The binder covers a patch where a loop of the target lies beside helices, a surface that mixes charged and hydrophobic side chains. The target is a bacteriophage CI repressor N-terminal domain-containing protein from Streptomycetaceae, possibly just one domain of it, and the binder is a helical minibinder of 64 residues. Every structure and every effect on binding described here is predicted by computation, not measured.

Target sequence: MNEPTNQPDPEATWVRRGDVLHWYRQYGPWTVTAESPVHAPFDGPSVLHIQLGISGTDPDERVTQLVDEATETDGIPASLLRQIPLAEMKGQARAALAQQEDRMFNQPYPVPKRCLSELDYVLLVAELARMRATGTTAPQGELASHLGIGKATMSERVKRATELGLWDGRQLTEQARTVLNQWHNEERGN

Starting binder: MTIQEIVDRMRNTPLTSEQLDRLLDQLAFLAQFEGLAKDPEVMALMDEAQRLADEAEAAEEAAQ

This is the structural model for those sequences.
């Protein structure tokens, strides 16, 4: 008894949350997570965390099952440590970061005609950033024409996005990136 | 303008669809800026404001 018989996702990927990249994989009753700072001068994880439980939820009835499974191995089994792919993790955090940046600019965002929510403003400024990154010379005017709204209305919405803390005049703020990353995960699944 | 002043104008003044859209934009911004986007009373006002703007747009298209 020592090897998990399955993995929750054999292609577990790094996910950015703020300035930290997070890696996750479930090994039977053990949740294994790793962390790598976005701006680290090294390629591997700086934190490895092994915990009894299922990430995200831990109802009382499942706690008993998890304890029973851990009791069979008398705690964290040595074989688990050999299965964690530390060598493969090197460089993967950097590659995941680059892939995440790629997905921000690879498809047009579905900008709504009206900005009625925080997400609507985030989609607006994300599309402006994408258009600029892909070489559009007049992104506000072009987007306004596409949406069928006036240039003054577009300019005012960009100003309002700035006042909401979503835009700094040139790029998305961290608040806006957090909202946008969540939207990507829920709507595009990439 | 305040949220109430905007809603009062949308309710009581004959406005074009374009004018209602501008007021709706302003109402939505103020609701979020003031942290009232989830307030049930403000949510109901937003629903009414959207309905007024949509009805004006539909009426203008039917008249063309």
């Amino acid at each position: 008894m020592n090897e998990p018989t399955n993995q929750p996702d054999p292609e577990a990927t790094w996910v950015r949350r703020g300035d930290v990249l997070h890696w996750y994989r479930q090994y039977g009753p053990w949740t294994v997570t790793a962390e790598s700072p976005v701006h680290a001068p090294f390629d591997g994880p700086s934190v490895l965390h092994i915990q009894l439980g299922i990430s995200g939820t831990d109802p009382d009835e499942r706690v008993t099952q998890l304890v029973d499974e851990a009791t069979e191995t008398d705690g964290i089994p040595a074989s688990l440590l050999r299965q964690i792919p530390l060598a493969e993790m090197k460089g993967q955090a950097r590659a995941a970061l680059a892939q995440q940046e790629d997905r921000m600019f690879n498809q047009p965002y579905p900008v709504p005609k009206r900005c009625l929510s925080e997400l609507d403003y985030v989609l607006l400024v994300a599309e402006l950033a994408r258009m600029r990154a892909t070489g559009t010379t007049a992104p506000q005017g072009e987007l306004a024409s596409h949406l069928g709204i006036g240039k003054a209305t577009m300019s005012e919405r960009v100003k309002r996005a700035t006042e909401l803390g979503l835009w700094d005049g040139r790029q998305l703020t961290e608040q806006a990136r957090t909202v946008l990353n969540q939207w990507h995960n829920e709507e595009r699944g990439n | 303008m305040t949220i109430q002043e905007i809603v009062d104008r949308m309710r009581n003044t004959p406005l074009t669809s374009e004018q209602l859209d501008r007021l709706l934009d302003q109402l939505a911004f103020l609701a979020q800026f003031e942290g009232l986007a989830k307030d049930p009373e403000v949510m109901a006002l937003m629903d009414e404001a959207q309905r007024l703007a949509d009805e004006a747009e539909a009426a203008e298209e039917a008249a063309q």

Each design is made from the template, the best binder so far, and compared with it. The starting binder is the initial template, and it has no reliably predicted position on the target.

Note that the pair L24→F and Q26→N is expected to weaken the complex. Both lie in binder helix 2, where one mutation puts an aromatic ring in place of leucine and the other shortens an amide side chain. Neither template nor variant docks convincingly, so no contacts explain the loss.

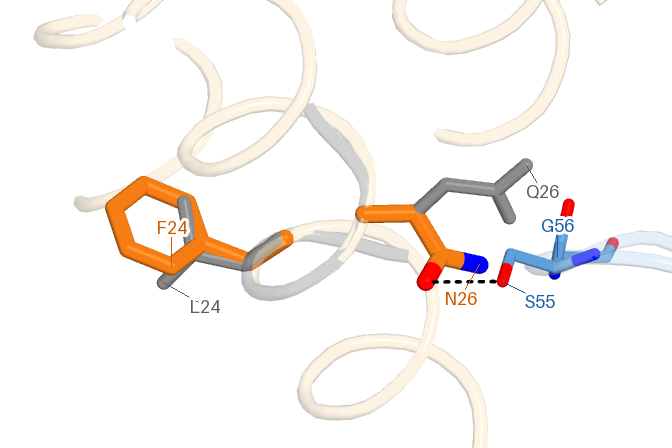
L24→F and Q26→N near target S55 and G56, with the old binder overlaid on the new pose, old side chains in gray, new ones in orange and target residues in blue. The close-ups each come from a single predicted structure, whose polar contacts are dashed; a bond that most other predictions lack is treated as absent in the text.

The next design models D54→W, which appears to impair binding. A small carboxylate in binder helix 3 becomes a large indole, removing a negative charge. The binder's placement remains uncertain.

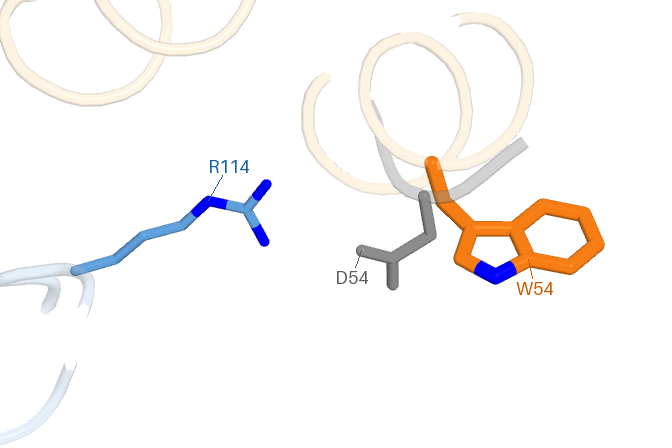
D54→W, shown with target R114.

The best guess for A53→S is that it weakens binding. Serine favors a helix less than alanine does, which might cost helix 3 some stability, but there is no dependable interface to inspect.

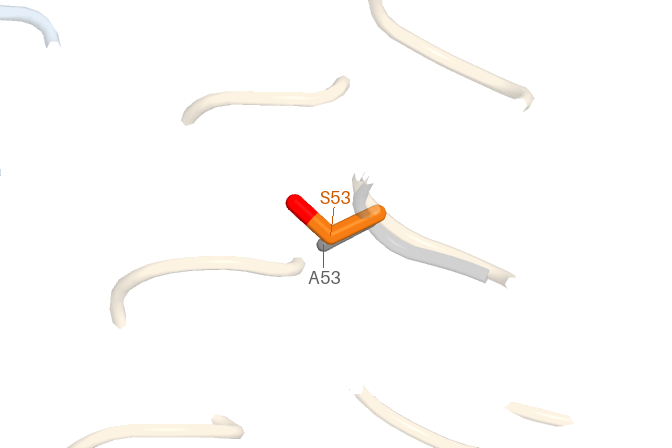
A53→S, with no target residue close enough to draw.

Think of D25→I as a predicted downgrade. It replaces an acid in helix 2 with a branched hydrocarbon, and the binder still finds no definite site.

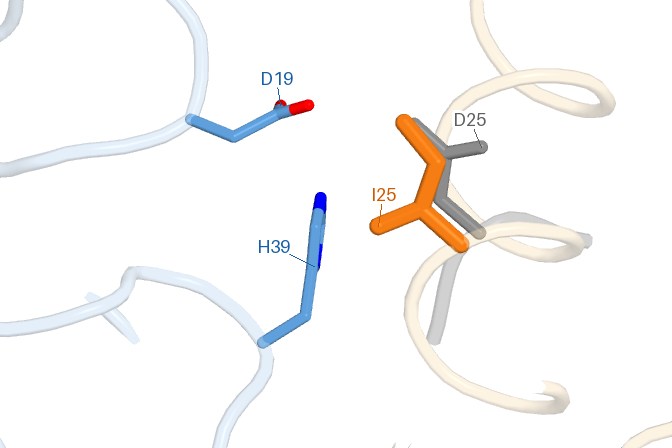
D25→I, shown with target D19 and H39.

Once L24→S and D54→E are made, the modeled interaction is undermined. Helix 2 loses a hydrophobic side chain while an acid in helix 3 grows longer. With no settled pose, the cost cannot be traced to either.

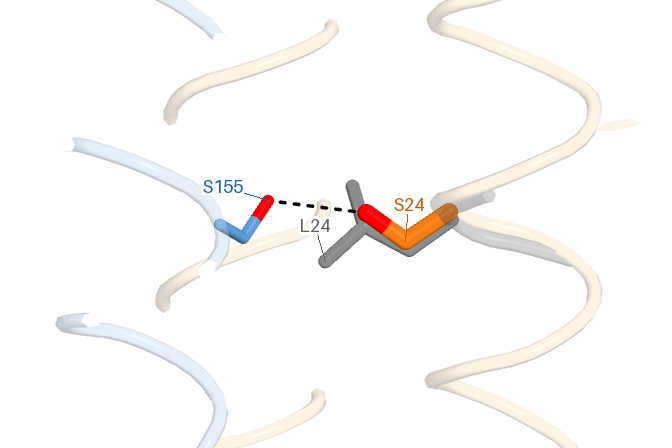
L24→S, shown with target S155.

With L24→I and Q26→N, the binder is predicted to be looser than the template, and it again lacks a clear placement. Even these conservative changes bring no benefit, although both new residues are poorer helix formers than the ones they replace.

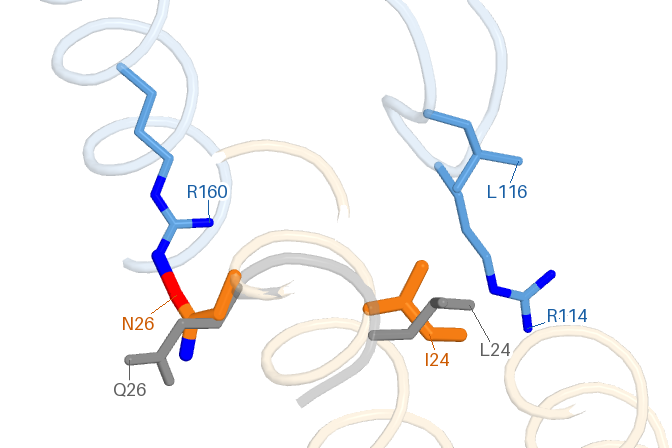
L24→I and Q26→N, shown with target R114, L116 and R160.

Combining D25→F with E57→Y is expected to weaken the complex. Helices 2 and 3 each trade an acid for an aromatic ring. The docking stays ambiguous and offers no explanation.

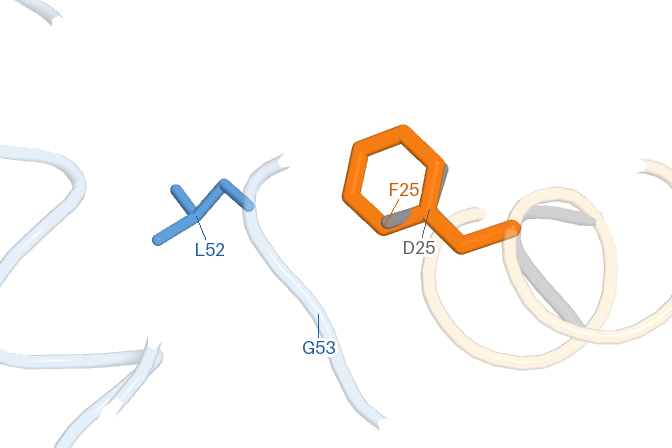
D25→F, shown with target L52 and G53.

Modeled together, Q50→G and A53→N appear to impair binding. Glycine and asparagine both tend to destabilize helices, so helix 3 may suffer, but no trustworthy contacts support that inference.

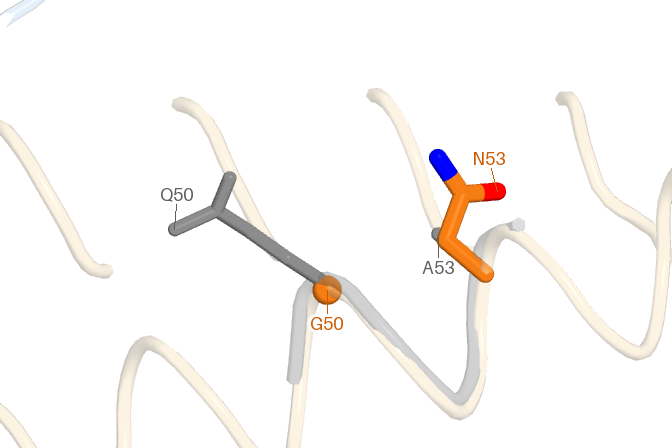
Q50→G and A53→N, with no target residue close enough to draw.

The prediction for D25→E is that it strengthens binding. The binder now takes up a defined position. Its E25 forms a salt bridge with target R157, hydrogen bonds to the backbone of target C115 and rests against that residue.

Glutamate has the same charge as aspartate and is longer by one methylene group. That extra reach plausibly lets the carboxylate join the target's loop to the arginine on a nearby helix. Isoleucine and phenylalanine could supply neither the charge nor the hydrogen bond. This design becomes the template.

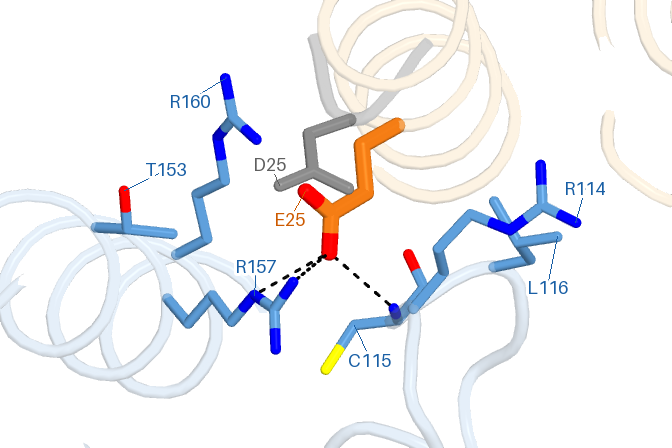
D25→E, shown with target R114, C115, L116, T153, R157 and R160.

F33→W is best regarded as a predicted downgrade. In the template, F33 of binder helix 2 lies against target E163. With tryptophan the pose becomes uncertain, perhaps because the larger ring is hard to accommodate there.

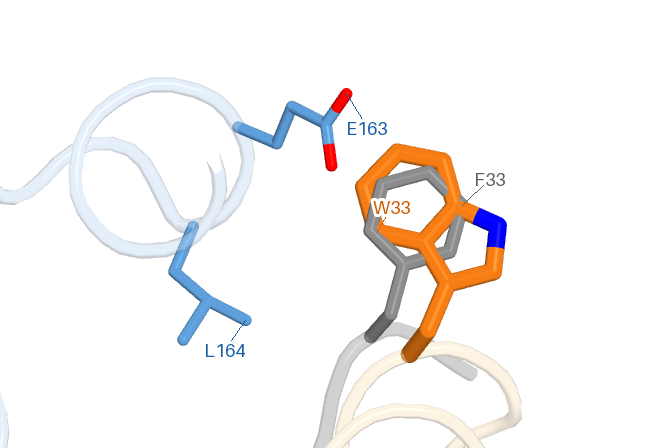
F33→W, shown with target E163 and L164.

Once E57→Y is made, the computed interaction is severely undermined. E57, in binder helix 3, has no persistent contact with the target, yet the variant loses its defined placement. The contacts do not account for this, although the acid might contribute longer-range attraction to the target's basic loop.

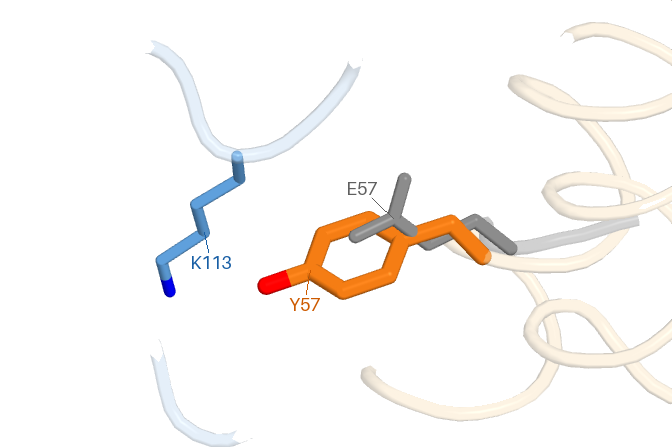
E57→Y, shown with target K113.

With E25→R, the binder is predicted to be far looser than the template. The salt bridge to target R157 and the hydrogen bond to C115 disappear along with the pose. Arginine has length but the opposite charge, and would probably be repelled by R157.

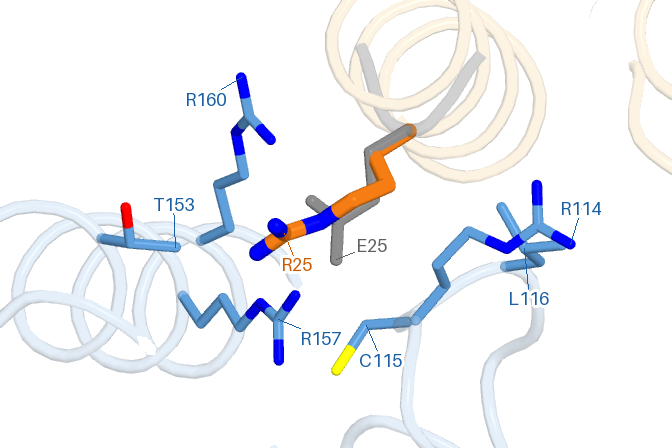
E25→R laid onto the template's pose, with target R114, C115, R157 and R160.

Together, Q26→A and F29→L are expected to weaken the complex greatly. In the template, binder Q26 only grazes target R160, whereas F29 presses against R160, E163 and L164. The variant has no reliable pose. Losing the broad aromatic ring is the more plausible cause, but this design does not separate the mutations.

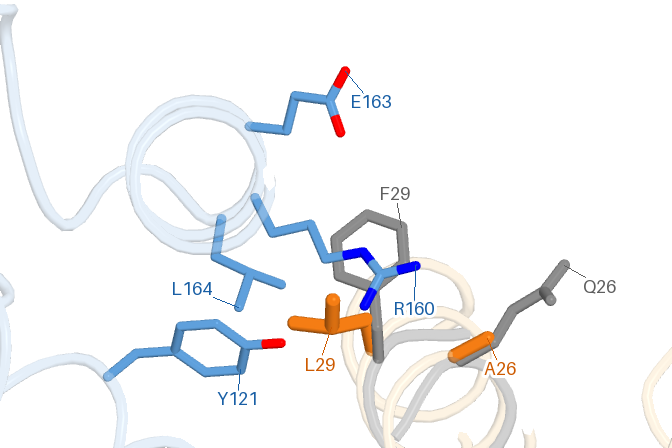
Q26→A and F29→L laid onto the template's pose, with target Y121, R160, E163 and L164.

When E25→P is modeled, it appears to impair binding severely, and the docking becomes uncertain. Proline has no carboxylate to offer target R157 or the C115 backbone, and it can also distort helix 2. The substitutions at this position all fit a need for both negative charge and reach.

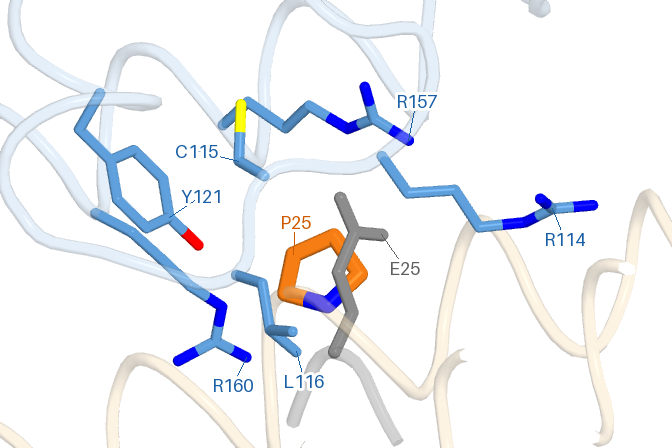
E25→P, shown with target R114, C115, R157 and R160.

The best guess for F33→K with M46→I is that the pair strengthens binding. Where binder F33 lay against target E163, K33 only brushes E163 and L164. Position 46, in helix 3, makes no lasting target contact as either methionine or isoleucine.

Lysine may suit the neighborhood of the acidic E163, although no salt bridge is seen, and isoleucine may alter the binder's own packing. The contacts leave the gain unexplained, and neither mutation can be credited alone. Both join E25 in the new template.

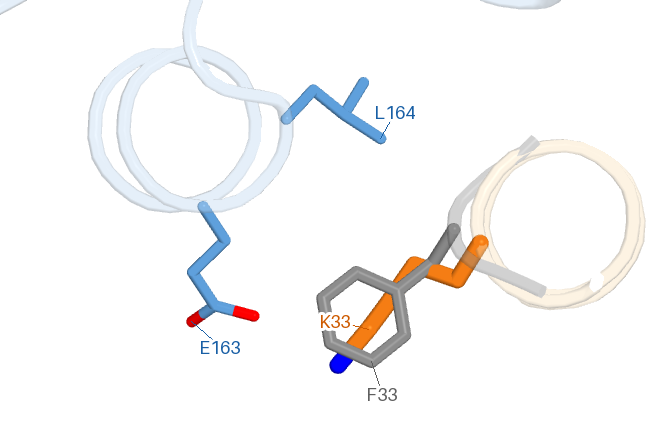
F33→K, shown with target E163 and L164.

Think of F29→H as a large predicted downgrade. The packing of binder F29 against target R160, E163 and L164 gives way to an undefined pose. Histidine keeps a flat ring but is smaller and more polar. Taken with the earlier leucine design, this suggests that the site favors a large, nonpolar aromatic face, which can cover L164 and the hydrocarbon portions of the charged side chains.

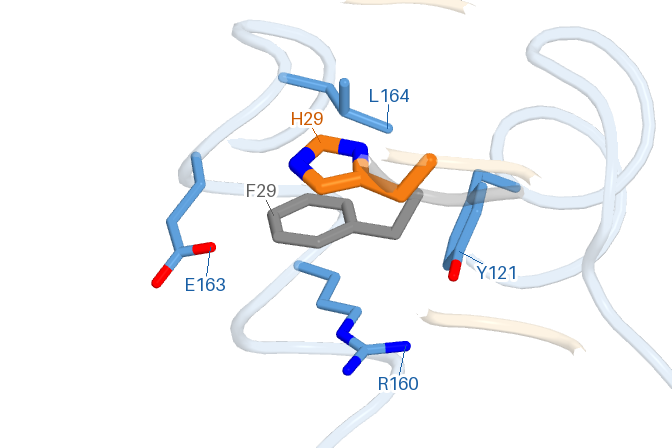
F29→H, shown with target Y121, R160, E163 and L164.

Once Q50→M is made, the modeled interaction is greatly undermined. Glutamine and methionine at this helix 3 position both make only glancing contact with target R114 and L116. The polar amide is lost, but the contacts show no reason for so large an effect.

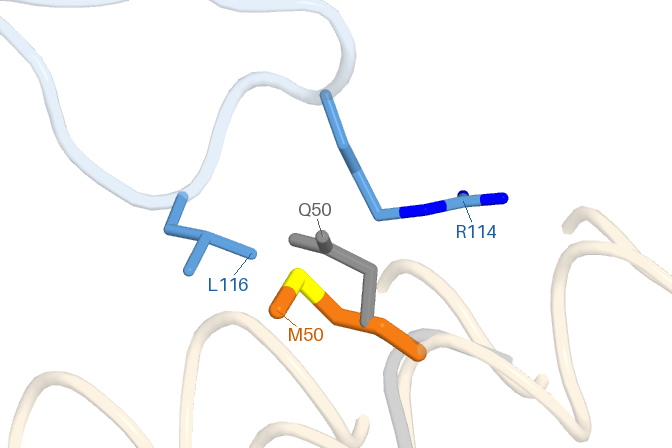
Q50→M, shown with target R114 and L116.

With Q32→I, the binder is predicted to be far tighter than the template. Q32, in binder helix 2, hydrogen bonds to the backbone of target L116 and E118 and lies against S117 and L164. Isoleucine gives up those hydrogen bonds, keeps the contacts with S117 and L164, and adds packing against E118 and Y121.

A hydrogen bond at an interface must repay the cost of stripping water from its partners, so it may yield little net benefit. Burying a branched hydrocarbon against tyrosine and leucine probably yields more here. The mutation is kept.

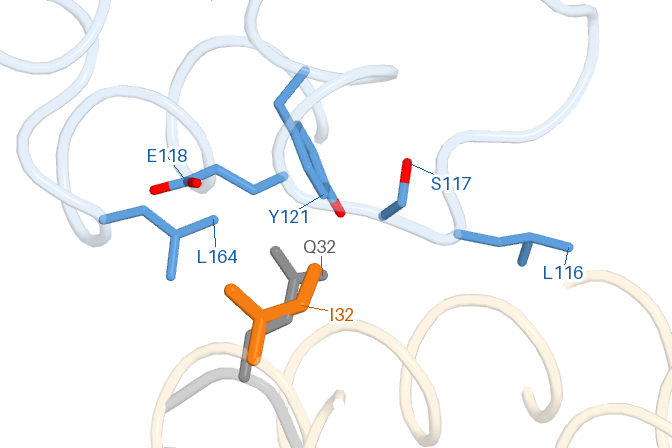
Q32→I, shown with target L116, S117, E118, Y121 and L164.

This design is the best overall. It carries D25→E, Q32→I, F33→K and M46→I, has a confidently modeled interface, and is predicted to bind far better than the starting binder.

Final binder: MTIQEIVDRMRNTPLTSEQLDRLLEQLAFLAIKEGLAKDPEVMALIDEAQRLADEAEAAEEAAQ

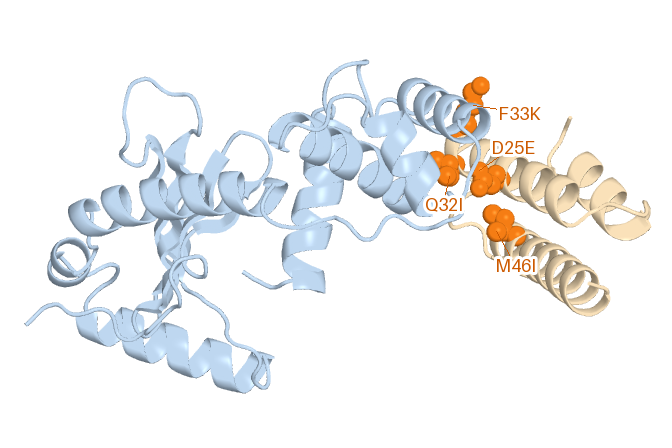
The whole final complex, with the target in pale blue, the binder in pale orange and the side chains that differ from the start as orange spheres.

The predictions favor a binder that lays helix 2 across the target's K113 to S117 loop and the adjoining helices, offering acids to R114 and R157 and nonpolar side chains to L116, Y121 and L164. At binder position 25 they favor glutamate, which reaches R157 and the C115 backbone while packing against R114. Position 29 is best served by phenylalanine against R160, E163 and L164, and position 32 by a hydrophobic residue such as isoleucine against Y121 and L164. In the final model, binder L24 packs against R114 and L116, A28 against L116, and D21 and D54 form salt bridges with R114, although none of these four was varied in a docked template.

The changes to avoid are a shorter, uncharged or positive side chain at 25, a smaller or more polar one at 29, and tryptophan at 33, where lysine is favored at least in company with I46. The predictions also favor keeping Q50 over methionine and E57 over tyrosine, even though neither residue makes a substantial contact with the target.